Nanobody design against a DUF4258 domain-containing protein

Our target is a DUF4258 domain-containing protein from the bacterial order Rhodospirillales, and the sequence used may be just one domain of it.

Target sequence: MPDPIPFRRPVNWQALRASDAERIVRERSEKTENVKLSEHAFDRIEERSIIADDVYDILRTGFIDGEPRADEDAWTVVMTKRMPGTRRAGVVTLIMQQDAAVFVKTVEWMDWTR

The binder is a nanobody, numbered sequentially along its chain rather than by an antibody scheme.

Starting design: QVQLVESGGGLVQAGGSLRLSCAASERTSSIFLMGWFRQAPGKEREFVAAIRWFNGRADYADSVKGRFTISRDNNKNTISLQMNSLKPEDTAVYYCAASEDLINPFEEDEYDHWGQGTQVTVSS

This is the structural model for those sequences.
């Protein structure tokens, strides 16, 4: 007998939960074509010496930092991950209900102490 | 575009308290970081405190840790700085600052928007 399809609560896009936002970013970013880098994000990758493959790794296996933040019909979701060399990087994304894309607005190191 | 307006400055005796506020005149949906810098006469402007909007994490200069608390109003475009146990060396013009980008909060040059400043004077 096939296993039953697990029930999952519908995502509430009017009040997006952090756990749902994190899962959506991870799931969508598994398909590279869904990840759209802004010009600013591309510039930051070069300026900060963040390898592009690390951006995809953060999106796919990282964790949401804080809460999703509503902006019209999109949600800002910050994904973070501890990177090699004891550094922590962050990726700022936008996601929408009606689009499978994960738009990458910017990237940055998040562990600076001076 | 974004305009920041400080309030709450004034004269206070050492050991006293003040609460500064900073209001953004525009939408804050694009603001990732807001904070405070201060400049005493004859000194360079220095970092005081900042708060990241998306997660509420605050960072403080060592000289104010334990005495100052930065907070945000999740429903408004405002932050506050509660300053307790004030010392004469806290005397300065306090500036509100903000960034629309994910930046290092300690780096003055990375903040995009600045207020006009509010004077805080701590007398002995």
């Amino acid at each position: 007998m096939p296993d039953p399809i697990p029930f999952r609560r519908p995502v509430n896009w009017q009040a997006l939960r952090a756990s749902d936002a994190e899962r959506i970013v991870r799931e969508r970013s598994e398909k590279t074509e869904n990840v759209k880098l802004s010009e600013h994000a591309f510039d930051r990758i070069e300026e900060r010496s963040i390898i592009a493959d690390d951006v995809y790794d953060i999106l796919r296996t990282g964790f949401i930092d804080g809460e999703p933040r509503a902006d019209e019909d999109a949600w800002t979701v910050v994904m973070t991950k501890r990177m090699p060399g004891t550094r922590r990087a962050g990726v700022v994304t936008l996601i929408m209900q009606q689009d499978a894309a994960v738009f990458v607005k910017t990237v940055e190191w998040m562990d600076w102490t001076r | 575009q974004v305009q920041l307006v400080e309030s709450g400055g004034g004269l206070v005796q050492a050991g006293g308290s003040l609460r500064l506020s900073c209001a953004a005149s525009e939408r804050t949906s694009s603001i990732f970081l807001m904070g405070w810098f201060r400049q005493a006469p004859g000194k360079e402007r220095e970092f005081v405190a900042a708060i990241r909007w998306f997660n509420g994490r605050a960072d403080y200069a060592d000289s104010v840790k334990g005495r100052f608390t930065i907070s945000r109003d999740n429903n408004k475009n405002t932050i506050s700085l509660q300053m307790n146990s004030l010392k004469p060396e806290d005397t300065a013009v306090y500036y509100c600052a903000a960034s629309e980008d994910l930046i290092n909060p300690f780096e003055e040059d990375e903040y995009d928007h600045w207020g006009q400043g509010t004077q805080v004077t701590v007398s002995s």

The site on the target spans helical residues H40 and R44, strand residues including R69, D71, T76, V78, V92, T106 and E108, and loops running from D65 to E67 and from M110 to R114. All structures and binding changes here are computed, and none is confirmed by measurement.

Each round makes replacements in the running best, which begins as the starting design. Should we worry that the first pair, R52E in CDR2 and L102K in CDR3, might wreck binding?

Prediction: Yes, binding worsens greatly, and the variant cannot be reliably placed. The binder's R52 only grazes target M110, but its L102 rests against target V92, E108 and M110. A charge may be unwelcome on that partly greasy patch, though the pair hides which replacement is responsible.

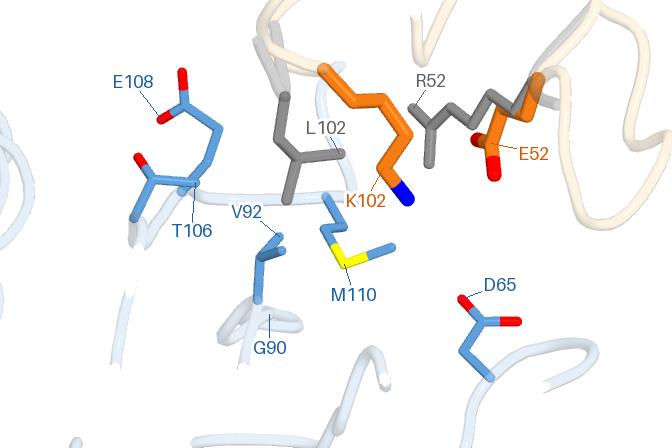
R52E and L102K laid onto the earlier pose near target V92, E108 and M110, with old side chains gray, new ones orange and target residues blue. Only one of the repeated predictions is pictured each time, with dashes for its possible hydrogen bonds; the description keeps to bonds found in a majority of the models.

In the computational model, does S29T in CDR1, together with L102Q, tighten or loosen the complex?

Prediction: It loosens it greatly, leaving no dependable pose. The binder's S29 only brushes target R69 and D71, so suspicion falls on another polar substitute for L102. Again, neither replacement is isolated.

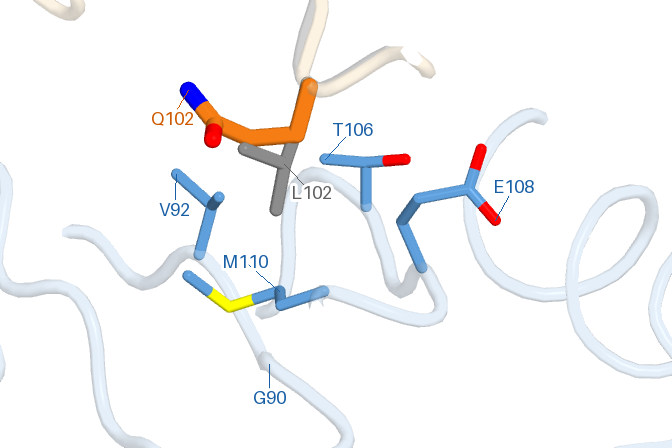
L102Q laid onto the earlier pose near target V92, E108 and M110.

Is F54M, in CDR2, a gain or a loss for binding?

Prediction: Seemingly a wash, so phenylalanine stays. Its ring lies against target D65, V78 and M110, and its backbone hydrogen-bonds to that of target E67. Methionine keeps only V78 but reaches target R69, while binder S29 gains a hydrogen bond to target D71. The gains may offset the losses.

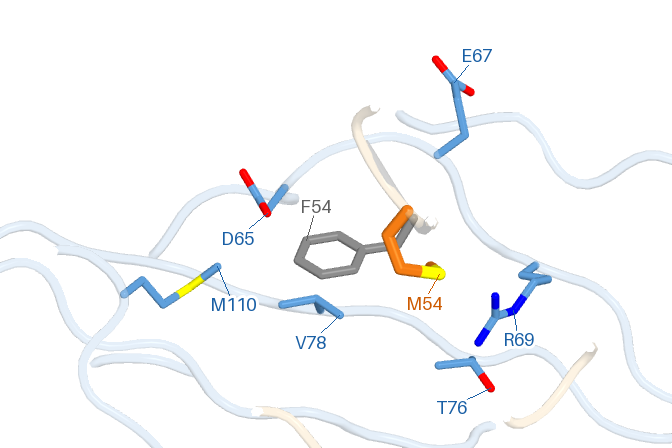
F54M with target D65, E67, R69, V78 and M110.

Do T28I in CDR1 and D101N in CDR3 together bring about stronger binding than the running best?

Prediction: No, binding weakens sharply, and no trustworthy pose emerges. The binder's T28 bonds to target R69 through its backbone, which isoleucine could also do. Its D101 forms a salt bridge with target R44 and hydrogen-bonds to target H40 and T106. Losing that charge is a plausible cause, though unproven by a paired change.

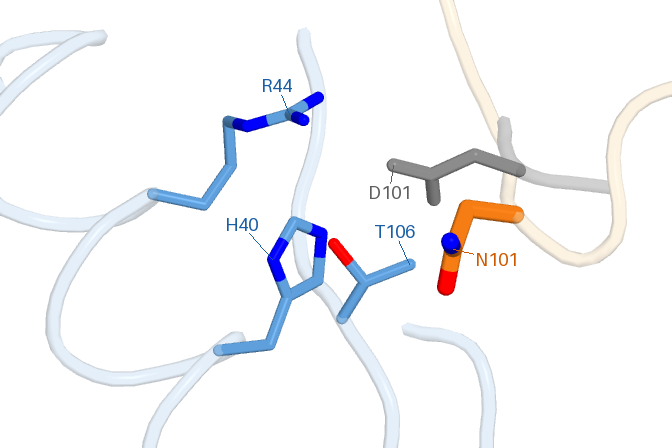
D101N with target H40, R44 and T106.

How does the I31Y variant, altered in CDR1, bind compared with the running best?

Prediction: It binds far more weakly and finds no convincing position. The binder's I31 offers a backbone hydrogen bond to target R69, which does not explain a side-chain preference. Perhaps tyrosine is too bulky to let that backbone approach.

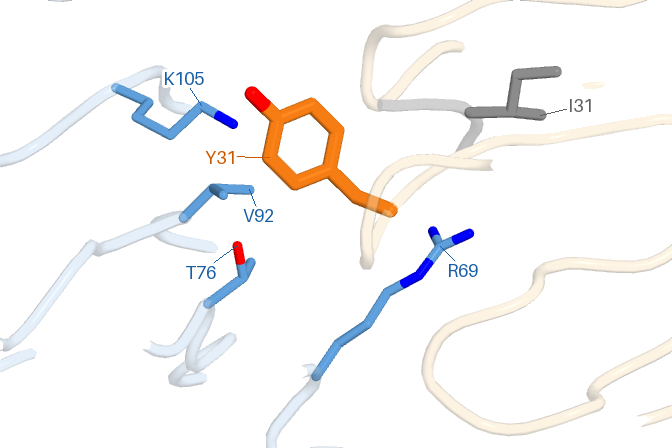
I31Y laid onto the earlier pose near target R69, T76, V92 and K105.

Would you expect D101Y to loosen the binder's hold?

Prediction: Yes, it loosens drastically, and the pose becomes uncertain. This time the binder's aspartate is replaced alone. A large neutral ring cannot form the salt bridge to target R44, and probably fits poorly between target H40 and T106.

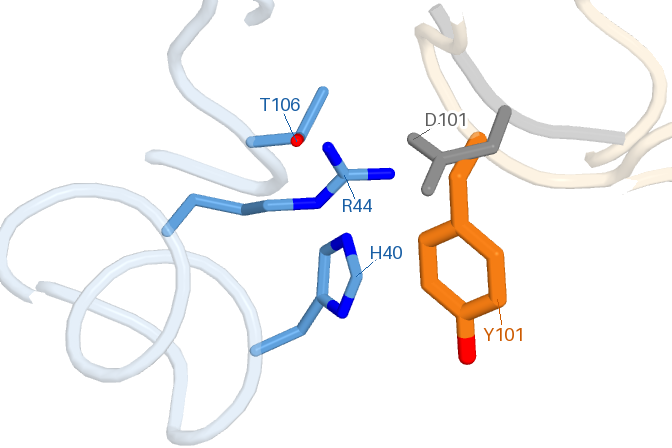
D101Y with target H40, R44 and T106.

Is there reason to fear that R52L might ruin binding?

Prediction: No, it enhances binding greatly, and this variant becomes the running best. Where arginine hardly reaches target M110, leucine settles against target W112. The binder's R57 also comes to lie against W112 and hydrogen-bonds to its backbone. A compact hydrophobic side chain seems to suit the tryptophan ring, and may give R57 room to engage.

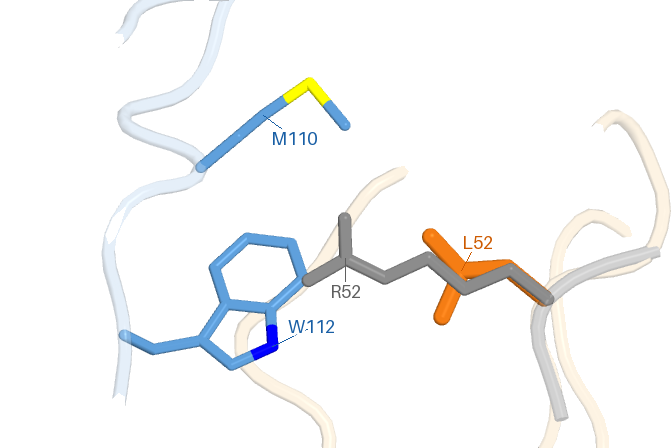
R52L with target M110 and W112.

With L52 in place, does L33I in CDR1 tighten or loosen the modelled complex?

Prediction: Neither; it is about unchanged, and L33 stays. Neither side chain touches the target consistently. The bond from binder R57 to the backbone of target W112 disappears without evident cost, so we should be wary of leaning on that bond alone.

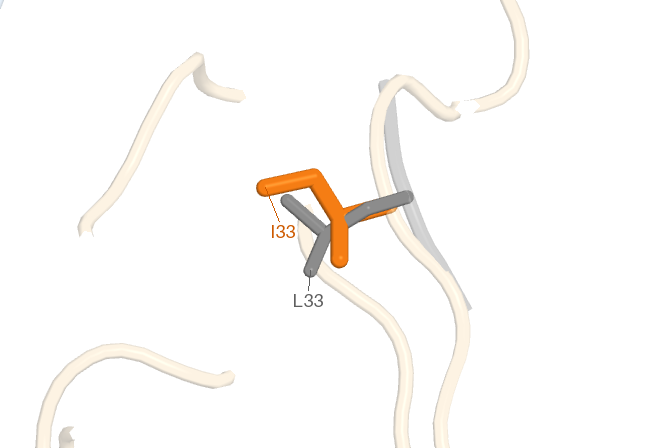
L33I, with no target residue close enough to be drawn.

Would you call R57K, in CDR2, a gain or a loss?

Prediction: Seemingly a loss. Arginine hydrogen-bonds to the backbone of target M110 and W112 and lies against W112, despite the like charge of nearby target R88. Lysine keeps the M110 bond and the ring contact but drops the other bond. Binder N104 also leaves W112, while binder L33 and D59 move against it. Arginine's broad, flat tip may fit this loop better than a simple amine.

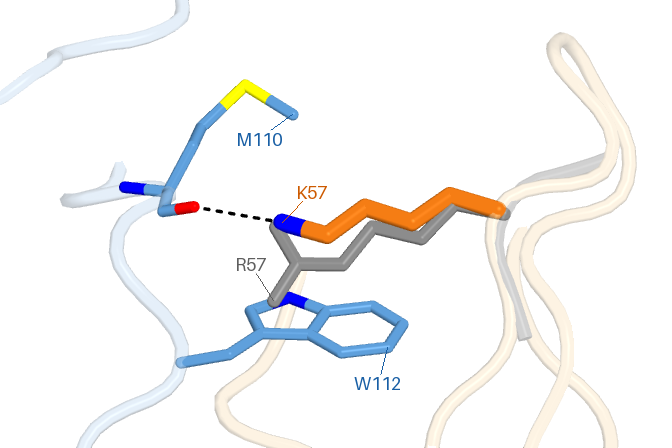
R57K with target M110 and W112.

Does F54T give stronger binding than the running best?

Prediction: No, binding weakens. Threonine merely skims target D65, G66 and E67, giving up the ring's packing and the backbone bond to E67. Binder N55 also loses its packing against D65. New contacts elsewhere, including binder F32 with target V78, do not make up for it. Threonine is probably too short to fill this space.

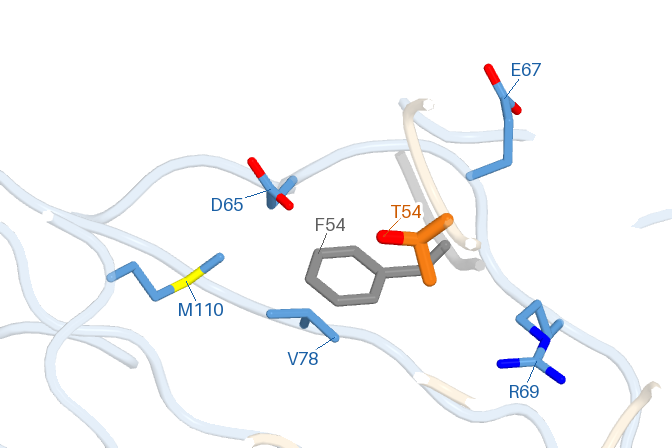
F54T with target D65, E67, V78 and M110.

How does L102A compare with the running best?

Prediction: It binds much more weakly, with no reliable placement. Alanine could still make the backbone hydrogen bond that leucine makes to target R44, but can hardly cover target V92, E108 and M110. We can infer that the leucine side chain itself matters, which fits both earlier pairs that removed it.

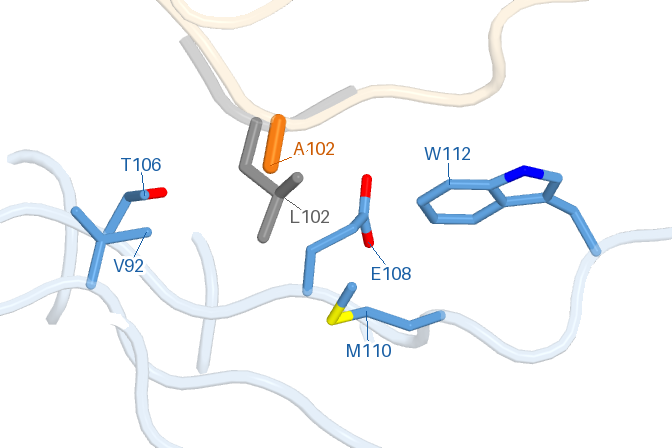
L102A laid onto the earlier pose near target V92, E108 and M110.

Do you expect F54Y to loosen the hold on the target?

Prediction: Yes, it loosens. Tyrosine keeps the backbone bond to target E67 and the packing against target D65 and V78, and even adds a hydrogen bond to D65. Yet it loses target M110, binder N55 no longer nestles against D65, and binder R57 loses its bond to target W112. The hydroxyl may disturb its neighbours more than its new bond repays.

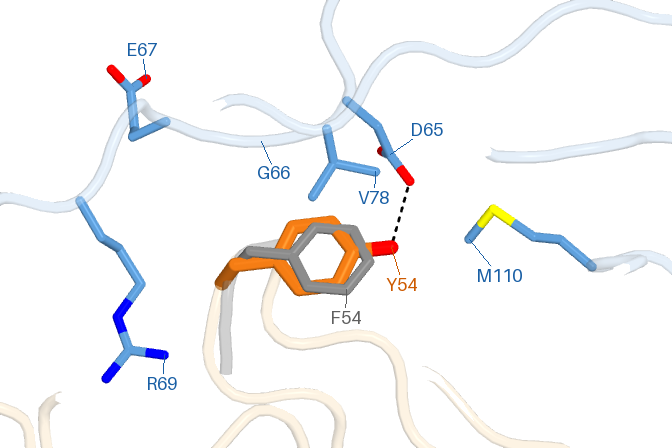
F54Y with target D65, E67, V78 and M110.

Should N55G, next door in CDR2, worry us?

Prediction: Yes, binding worsens greatly. Asparagine hydrogen-bonds to target D65 and rests against it, whereas glycine only glances off target G66. Binder F54 also shifts toward target R69, losing target D65, M110 and the backbone bond to E67. The asparagine seems to hold its neighbour in position, and glycine's flexibility may compound the loss.

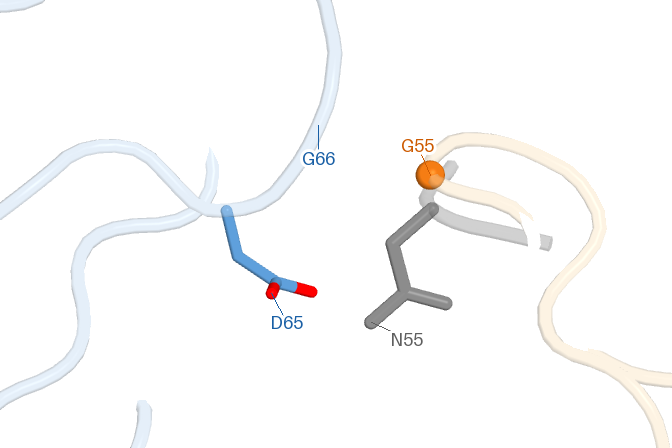
N55G with target D65 and G66.

In the model, does D101Q tighten or loosen the complex?

Prediction: It loosens it greatly. Glutamine still touches and hydrogen-bonds to target H40, but the salt bridge to target R44 and the bond to target T106 are gone. A new backbone bond from binder N104 to target E108 does not compensate. Taken with the asparagine and tyrosine variants, this suggests that the position needs a short, negatively charged side chain.

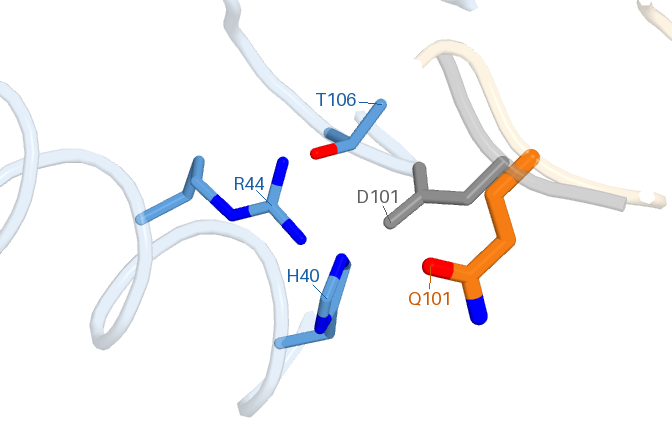
D101Q with target H40, R44 and T106.

In your view, is F54I a gain or a loss?

Prediction: Seemingly a large loss. Isoleucine touches target E67 and V78, but loses target D65, M110 and the backbone bond to E67, and the binder's contacts around target W112 reshuffle. Since methionine was tolerated in the starting design, shape probably matters more than greasiness alone. Like threonine, isoleucine branches close to the backbone, which may distort this loop.

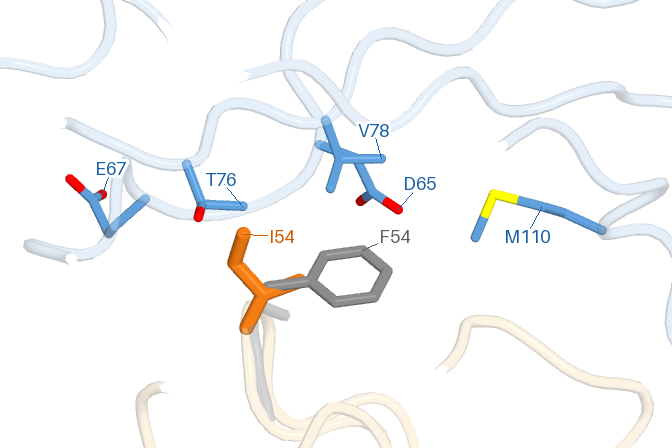
F54I with target D65, E67, V78 and M110.

Does S29F strengthen binding over the running best?

Prediction: No, binding weakens. In the running best, binder S29 makes a backbone hydrogen bond to target R69, while phenylalanine is left only faintly touching that residue. The large ring may push CDR1 away from the target's strand.

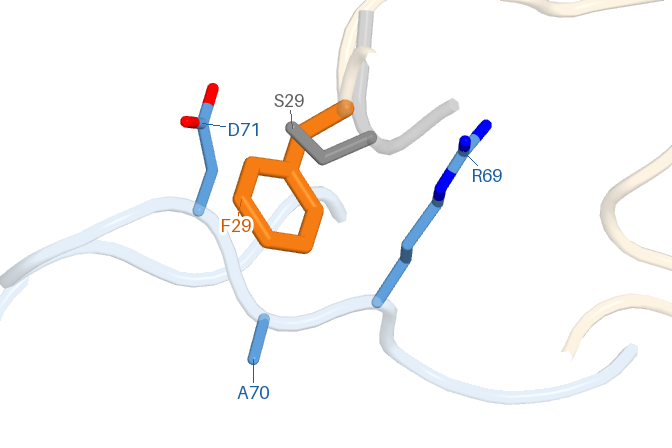
S29F with target R69, A70 and D71.

How does F32L, also in CDR1, bind compared with the running best?

Prediction: It binds more tightly and becomes the running best. Phenylalanine lies against target T76 and V92, and leucine keeps only V92. The contacts do not explain the gain, though a smaller hydrophobic side chain may sit more comfortably against these strands.

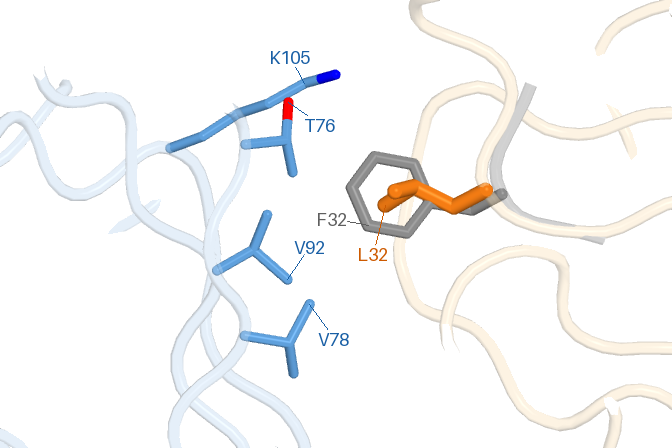
F32L with target T76, V78 and V92.

Would you expect W53M in CDR2, together with N104L in CDR3, to loosen the hold?

Prediction: No, the pair tightens it, and both are carried forward. Methionine takes over the packing against target R69, and leucine the packing against target W112. Binder D59 gains contact with W112 and a salt bridge to target R114, and binder framework residue R72 gains a salt bridge to target E67. Meanwhile binder E110 moves away from the like charge of target E108, binder F54 loses target M110, and binder F106 loses target T113. Leucine plausibly suits the tryptophan better than asparagine does, but neither replacement can be credited alone.

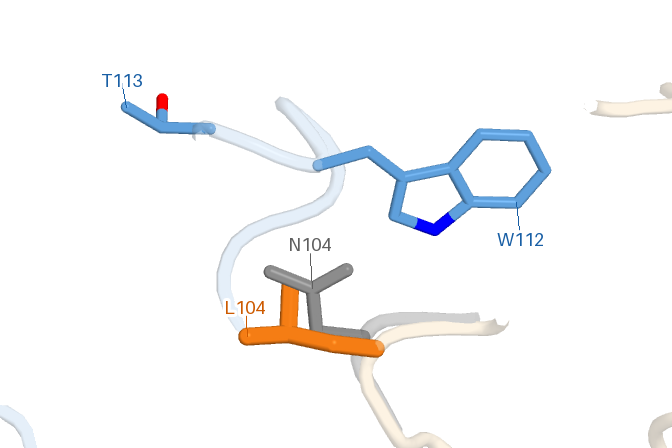
N104L with target W112 and T113.

That variant is the best overall, carrying F32L, R52L, W53M and N104L. It is predicted to bind far better than the starting design, with a confidently modelled interface.

Final design: QVQLVESGGGLVQAGGSLRLSCAASERTSSILLMGWFRQAPGKEREFVAAILMFNGRADYADSVKGRFTISRDNNKNTISLQMNSLKPEDTAVYYCAASEDLILPFEEDEYDHWGQGTQVTVSS

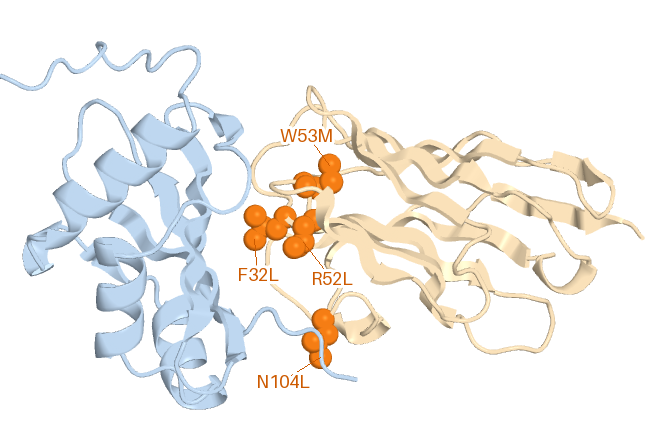
The whole final complex, with the target pale blue, the binder pale orange and side chains that differ from the start as orange spheres.

So what does this target want from a binder? In CDR3, the predictions favor aspartate at 101, facing target H40, R44 and T106, and leucine at 102, covering target V92, E108 and M110. Around target W112 they favor hydrophobic company, most clearly leucine at binder position 52, with arginine at 57 bonding to the target loop's backbone. Leucine at 104 and methionine at 53 are supported only as a pair.

Along target D65 to E67 and V78, the predictions favor phenylalanine at binder position 54, with methionine a possible alternative, and asparagine at 55. In CDR1 they favor leucine at 32 against target V92, while keeping serine at 29 and isoleucine at 31 beside target R69.

They argue against removing the binder's charge at 101, shrinking 102 or 55, swapping arginine for lysine at 57, placing threonine, isoleucine or tyrosine at 54, and putting aromatic rings at 29 or 31.